A minibinder for diatom ribosomal protein bS20c

The surface covered by this binder lay along the helices of small ribosomal subunit protein bS20c from Bacillariophyta, where hydrophobic and small polar side chains sit among lysines and arginines. All structures and binding outcomes described here came from a predictive model and were not measured.

Target sequence: MANSKSAVKRIRINKRNRLQNRFYKSSVKTLSKMFLKRLDEYKISQNPNDKFKAQILLSTLYSLIDKACKKNVFPKNQAARKKSQLALKLKNT

Starting minibinder, 74 residues: MTIIDKAIELYDLMEDEDAEQKVIDGIKAMVVAFDGANDEILLFFIGELADRTKSKKVKKALKKAAKKIKERSQ

Modelled complex:
Amino acid sequence: MANSKSAVKRIRINKRNRLQNRFYKSSVKTLSKMFLKRLDEYKISQNPNDKFKAQILLSTLYSLIDKACKKNVFPKNQAARKKSQLALKLKNT
Amino acid sequence: MTIIDKAIELYDLMEDEDAEQKVIDGIKAMVVAFDGANDEILLFFIGELADRTKSKKVKKALKKAAKKIKERSQ
């Protein structure tokens, strides 16, 4: 029992890391769906406001993916590919 | 400070059992700080925070925050 304080701290850090990993993965997944849905709405409406809302979602996704990458939730290549795929979707709309 | 920065700050703070009131105060401040610009994003992160917290008081504050945002969006 010599390191029970150290063991408790390590358990808390590991739990926090798992919870943050889940937060980032869930948030990126759900925001991506929202972005794509907003793009589909824009394709139908042709309302510039809908495109503007999609641009805001994309900017938020970029920031979120970059933060997740810094926390080692996503590999650099995966993060870059995800950002590029999302950006291409907006560009082609 | 962005909505993402604030959401992550509150998410981390929810792990501290002694910080319940700080979390509640932070939720209220987030609603005020991000008034009118990014309601869809703000509501999204409120939902993510609500899925994470086990505190009934924090859930209640998040529900109240979501209601307030929806009302001001009309």

Each round made substitutions in the template, meaning the best design so far. The starting binder met the target mainly through its first and third helices.

Round 1 introduced D5N, D12S and E15R, and the modelled interaction got weaker. Binder position 5 traded its salt bridge to target K67 for a hydrogen bond, S12 lost the hydrogen bond to target Q20, and R15 hardly reached target L19, where the glutamate had rested. Removing three acids opposite a basic protein probably cost electrostatic attraction.

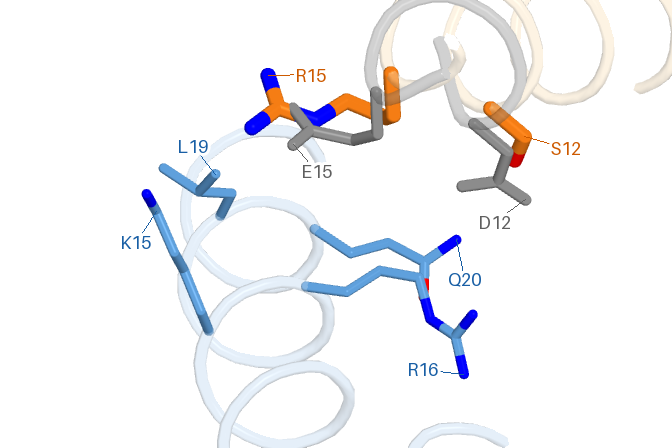
E15R and D12S near target K15, R16, L19 and Q20, with old side chains gray, new ones orange and target residues blue. Each close-up shows one of several predicted models, with close polar atoms joined by dashes; a bond that most other predictions lack is treated as absent in the text.

Round 2 combined D12L, F44D and E48N, leaving the design far less likely to bind, by the model. It could no longer be placed reliably on the target. Binder F44 had covered target S27, T30, L31 and M34, and burying a carboxylate there would be costly, although the other substitutions also replaced hydrogen-bonding residues.

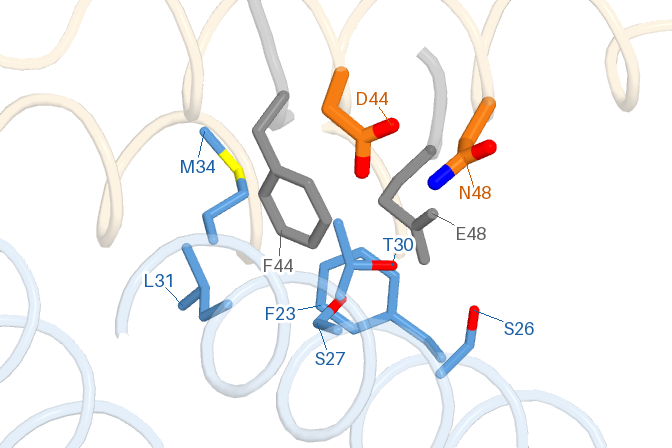
F44D and E48N with target S26, S27, T30, L31 and M34.

In round 3, E48K alone improved the modelled interface. The glutamate had hydrogen-bonded to target S26 and S27. Lysine kept the S26 bond and lay against target F23 and S27, plausibly helped by its longer hydrocarbon stem. Binder E15 also gained a salt bridge to target K15. This design became the template.

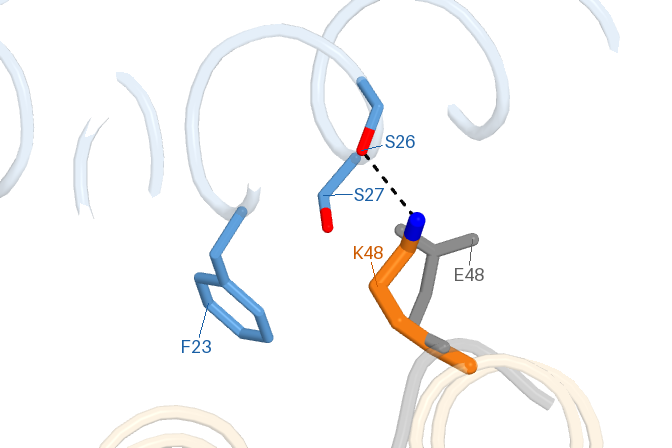
E48K beside target F23, S26 and S27.

Round 4 tried E15Q, I41A and R52K, and the modelled interface deteriorated. Binder Q15 lost the new salt bridge, A41 kept target T60 but fell short of L57, and K52 put a positive charge near target R22. Any of these could have contributed.

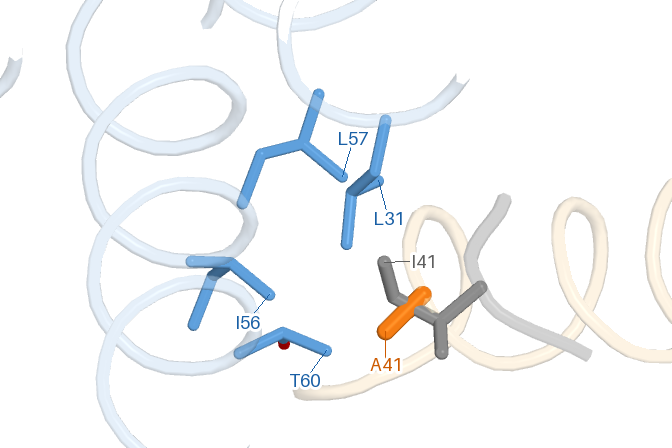
I41A with target L31, I56, L57 and T60.

With E15K, I41L and F45Y in round 5, the model found binding far less likely. No dependable arrangement emerged, so the cause was uncertain. The substitutions reversed a charge facing target K15, reshaped the side chain against target L57 and T60, and added a hydroxyl to a ring that had touched target F23.

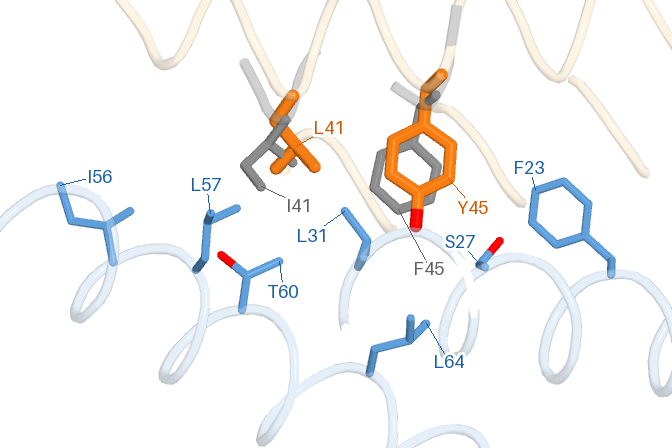
I41L and F45Y with target F23, L31, L57, T60 and L64.

Round 6 tested R52F, which weakened the modelled interaction. The arginine had only grazed target L19, whereas phenylalanine met target R22, F23 and S26. However, binder I4 lost target S63 and L64, and binder I8 lost target F23. The local gain seemed to come at the first helix's expense.

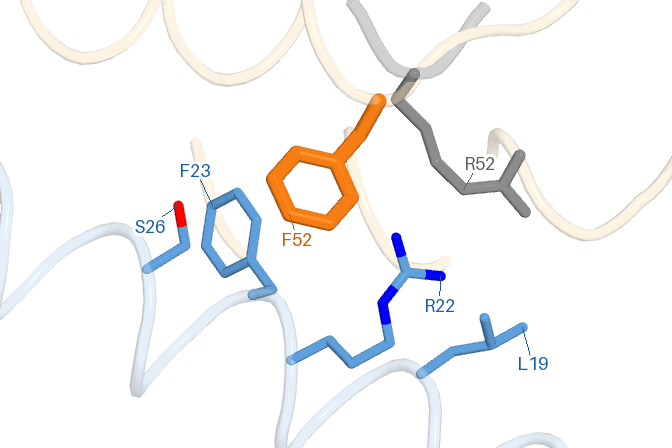
R52F beside target L19, R22, F23 and S26.

Round 7 paired A7S with I8A, and the modelled interaction got stronger. Binder S7 settled against target F23, previously almost out of reach, while A8 kept that contact and released target Y24. Binder N38 reached target I56, and binder D12 lost its bond to target Q20. Less bulk at position 8 may have let the helix sit better, but neither substitution was tested alone. Both were carried forward.

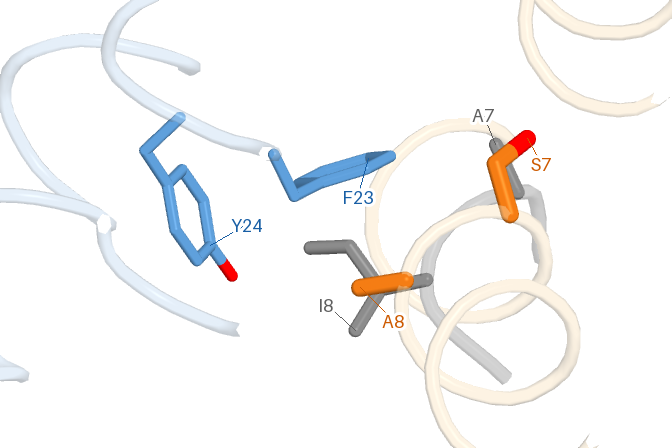
A7S and I8A facing target F23 and Y24.

Y11F and R52F, in round 8, left the modelled interaction about as strong as before. Binder F11 added target L19 and Q20 to its F23 contact, and binder F52 engaged target R22 and F23. Binder S7 and A8 both left that target ring, perhaps cancelling the gain. The template stayed unchanged.

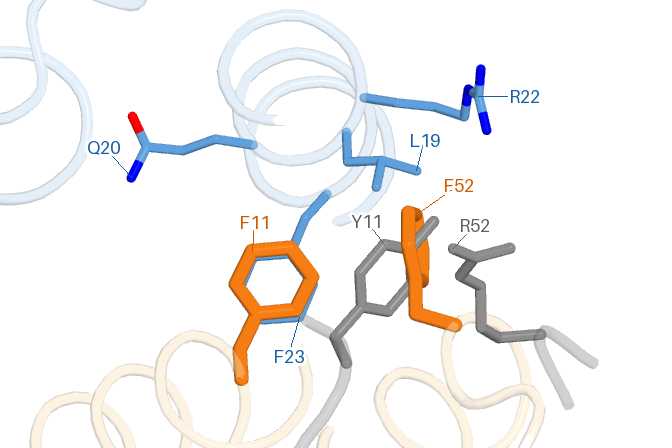
Y11F and R52F with target L19, Q20, R22 and F23.

Round 9 made S7R, and the modelled interface deteriorated sharply. Arginine still touched target F23 and added a hydrogen bond to Y24, but binder A8 lost target F23 and binder E15 lost its salt bridge. A long cation here may have pushed the helix out of position.

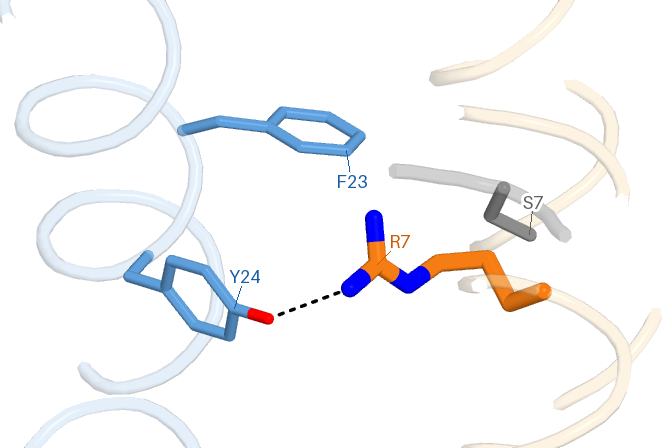
S7R beside target F23 and Y24.

Round 10 brought together I4V, Y11F and R52F, making the design more likely to bind, by the model. Valine kept the isoleucine's contacts with target S63, L64 and K67, while both new rings gathered on target L19 and F23. Binder D12 gained a salt bridge to target K71, and binder F45 reached target L31. Only I4V separated this design from round 8, so the smaller side chain made the difference in this setting, perhaps by letting both ends of the interface settle together. All three substitutions entered the template.

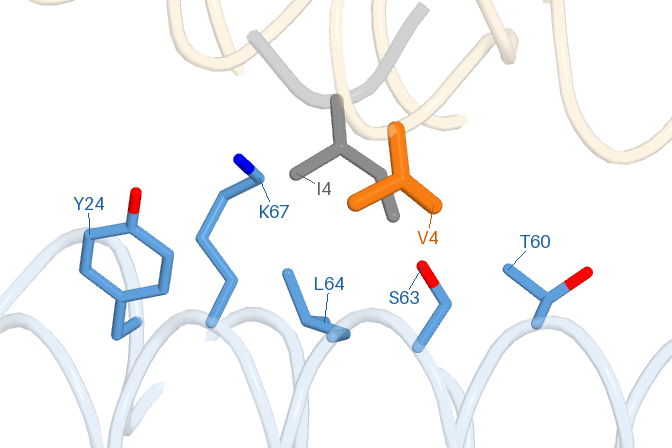
I4V with target T60, S63, L64 and K67.

After K48M in round 11, the modelled interface was about as good as before. Methionine touched target S26 and S27, giving up the lysine's hydrogen bond and F23 contact. Binder L49 moved onto target F23, possibly compensating. The template kept lysine.

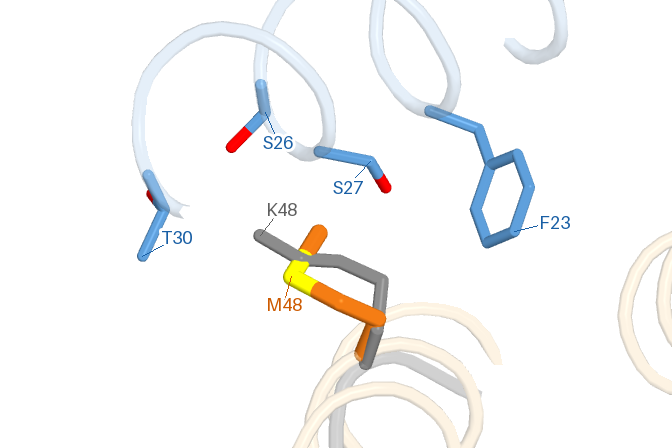
K48M with target F23, S26, S27 and T30.

In round 12, F45L weakened the modelled interaction. Phenylalanine had spanned target L31 and L64, whereas leucine held no lasting contact with the target. Hydrophobic character apparently needed the ring's reach to be useful here.

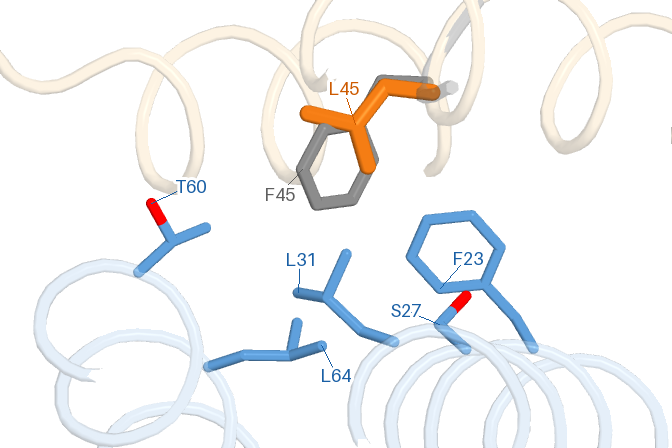
F45L with target F23, L31, T60 and L64.

Round 13 applied A8F and K48E, and binding became far less likely, by the model. Binder F8 spread from target K67 onto F23, Y24 and L64, while E48 retained the lysine's contacts. Binder V4 lost target S63, and the salt bridge to target K71 disappeared. Crowding at position 8 was a plausible cause, but K48E also undid an earlier gain.

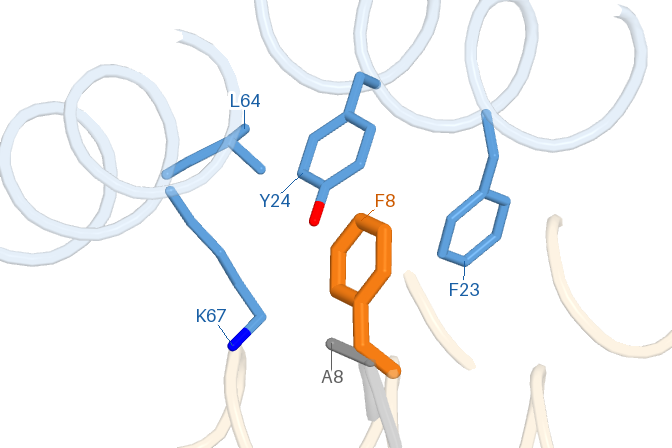
A8F among target F23, Y24, L64 and K67.

N38L and F44W followed in round 14, and the modelled interface deteriorated. Binder L38 still touched target I56, W44 covered the same patch as the phenylalanine, and F45 shifted from target L64 to T60. These contacts did not clearly explain the loss.

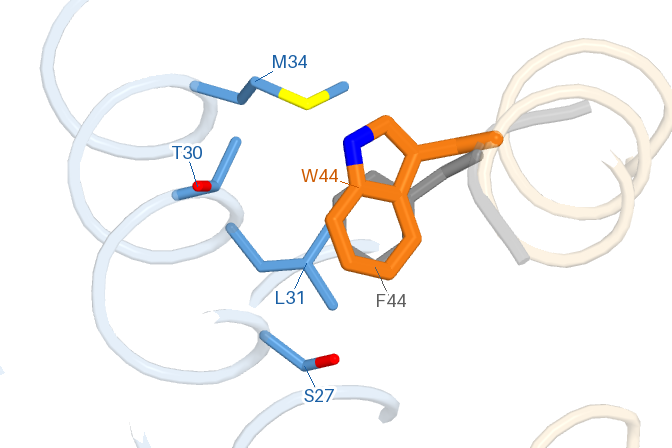
F44W against target S27, T30, L31 and M34.

Round 15 used F44S and F52W, which made the modelled interaction much weaker. Serine retained only target M34, tryptophan lost target F23, and binder V4 came away from target S63, L64 and K67. Uncovering the hydrophobic patch beneath position 44 probably mattered, though its effect was not isolated.

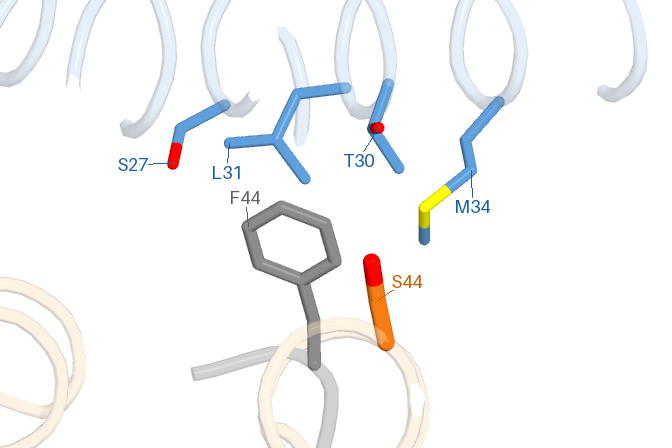
F44S with target S27, T30, L31 and M34.

The A8I, F44M and F52R design of round 16 was less likely to bind, by the model. Methionine preserved the contacts of position 44 and isoleucine added target Y24, but arginine lost target R22 and F23. As in round 13, a larger residue at binder position 8 coincided with losing the salt bridge to target K71, which suggested crowding.

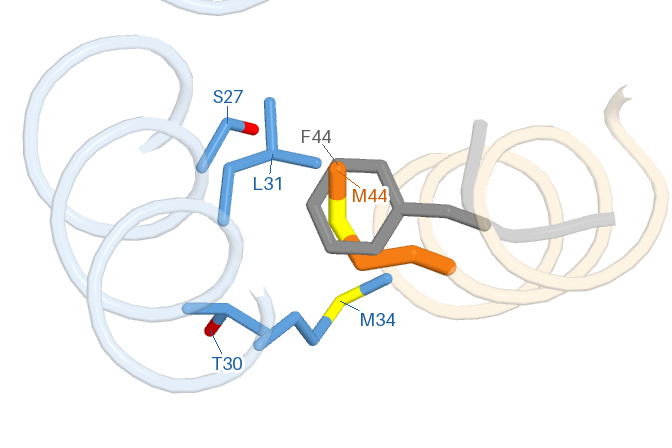
F44M against target S27, T30, L31 and M34.

Round 17 introduced D5E, E40D and F44L, with little change in the modelled interaction. The salt bridges to target K67 and R38 vanished, while leucine kept target T30, L31 and M34 but lost S27. That retained packing, with a new hydrogen bond from binder K48 to target T30, may have sufficed. The substitutions were not kept.

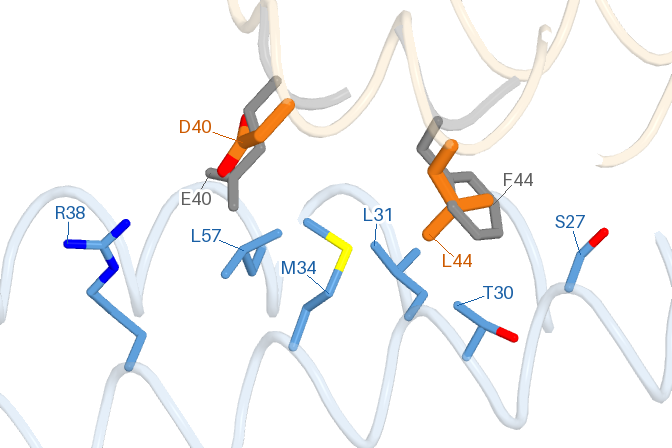
F44L and E40D with target T30, L31, M34 and R38.

In round 18, F44R and L49N made the modelled interface deteriorate greatly. Arginine touched target T30 and M34 but lost S27 and L31, while binder position 49 remained only marginally in contact with target F23. Charge on the hydrophobic patch was a likely problem, although asparagine could also have destabilized the binder's own helix.

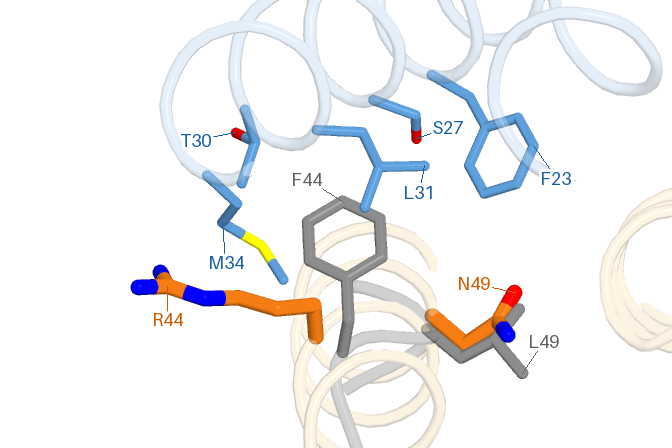
F44R and L49N with target F23, S27, T30, L31 and M34.

The best design came from round 10 and carried I4V, A7S, I8A, Y11F, E48K and R52F. By the model, it was far more likely to bind than the starting design, and its interface was predicted with confidence.

Final sequence: MTIVDKSAELFDLMEDEDAEQKVIDGIKAMVVAFDGANDEILLFFIGKLADFTKSKKVKKALKKAAKKIKERSQ

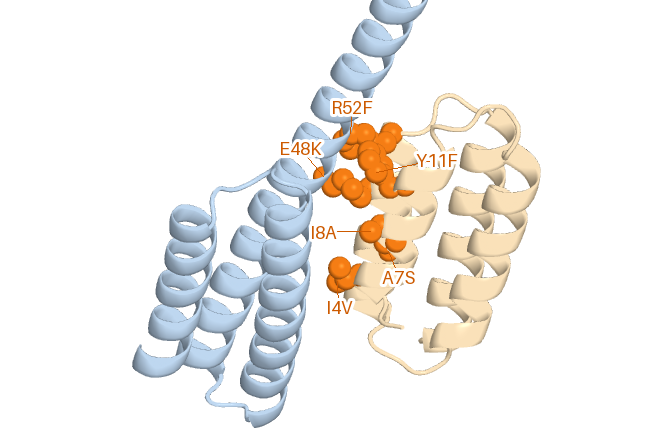
The final complex, with the target pale blue, the binder pale orange and side chains that differ from the start as orange spheres.

The predictions favored a hydrophobic center on the binder's third helix: I41 against target L57 and T60, F44 over target S27, T30, L31 and M34, and F45 reaching target L31 and L64. Leucine was tolerated at position 44 in one combination but was unfavorable at 45. Every design with a polar or charged residue at 44 fared far worse, though each carried other substitutions.

On the first helix, the predictions favored small side chains at binder positions 4, 7 and 8, and disfavored arginine at 7 and combinations that enlarged 8. Binder F11 and F52 enclosed target L19 and F23, but brought a gain only alongside V4. Near target S26, binder position 48 suited lysine or methionine over glutamate, despite the target's positive charge. Binder D5, D12 and E40 paired with target K67, K71 and R38 at the edges, although not every salt bridge was essential. Overall, the model preferred a snug hydrophobic fit bordered by acids, without bulk that gained contacts in one place while loosening them elsewhere.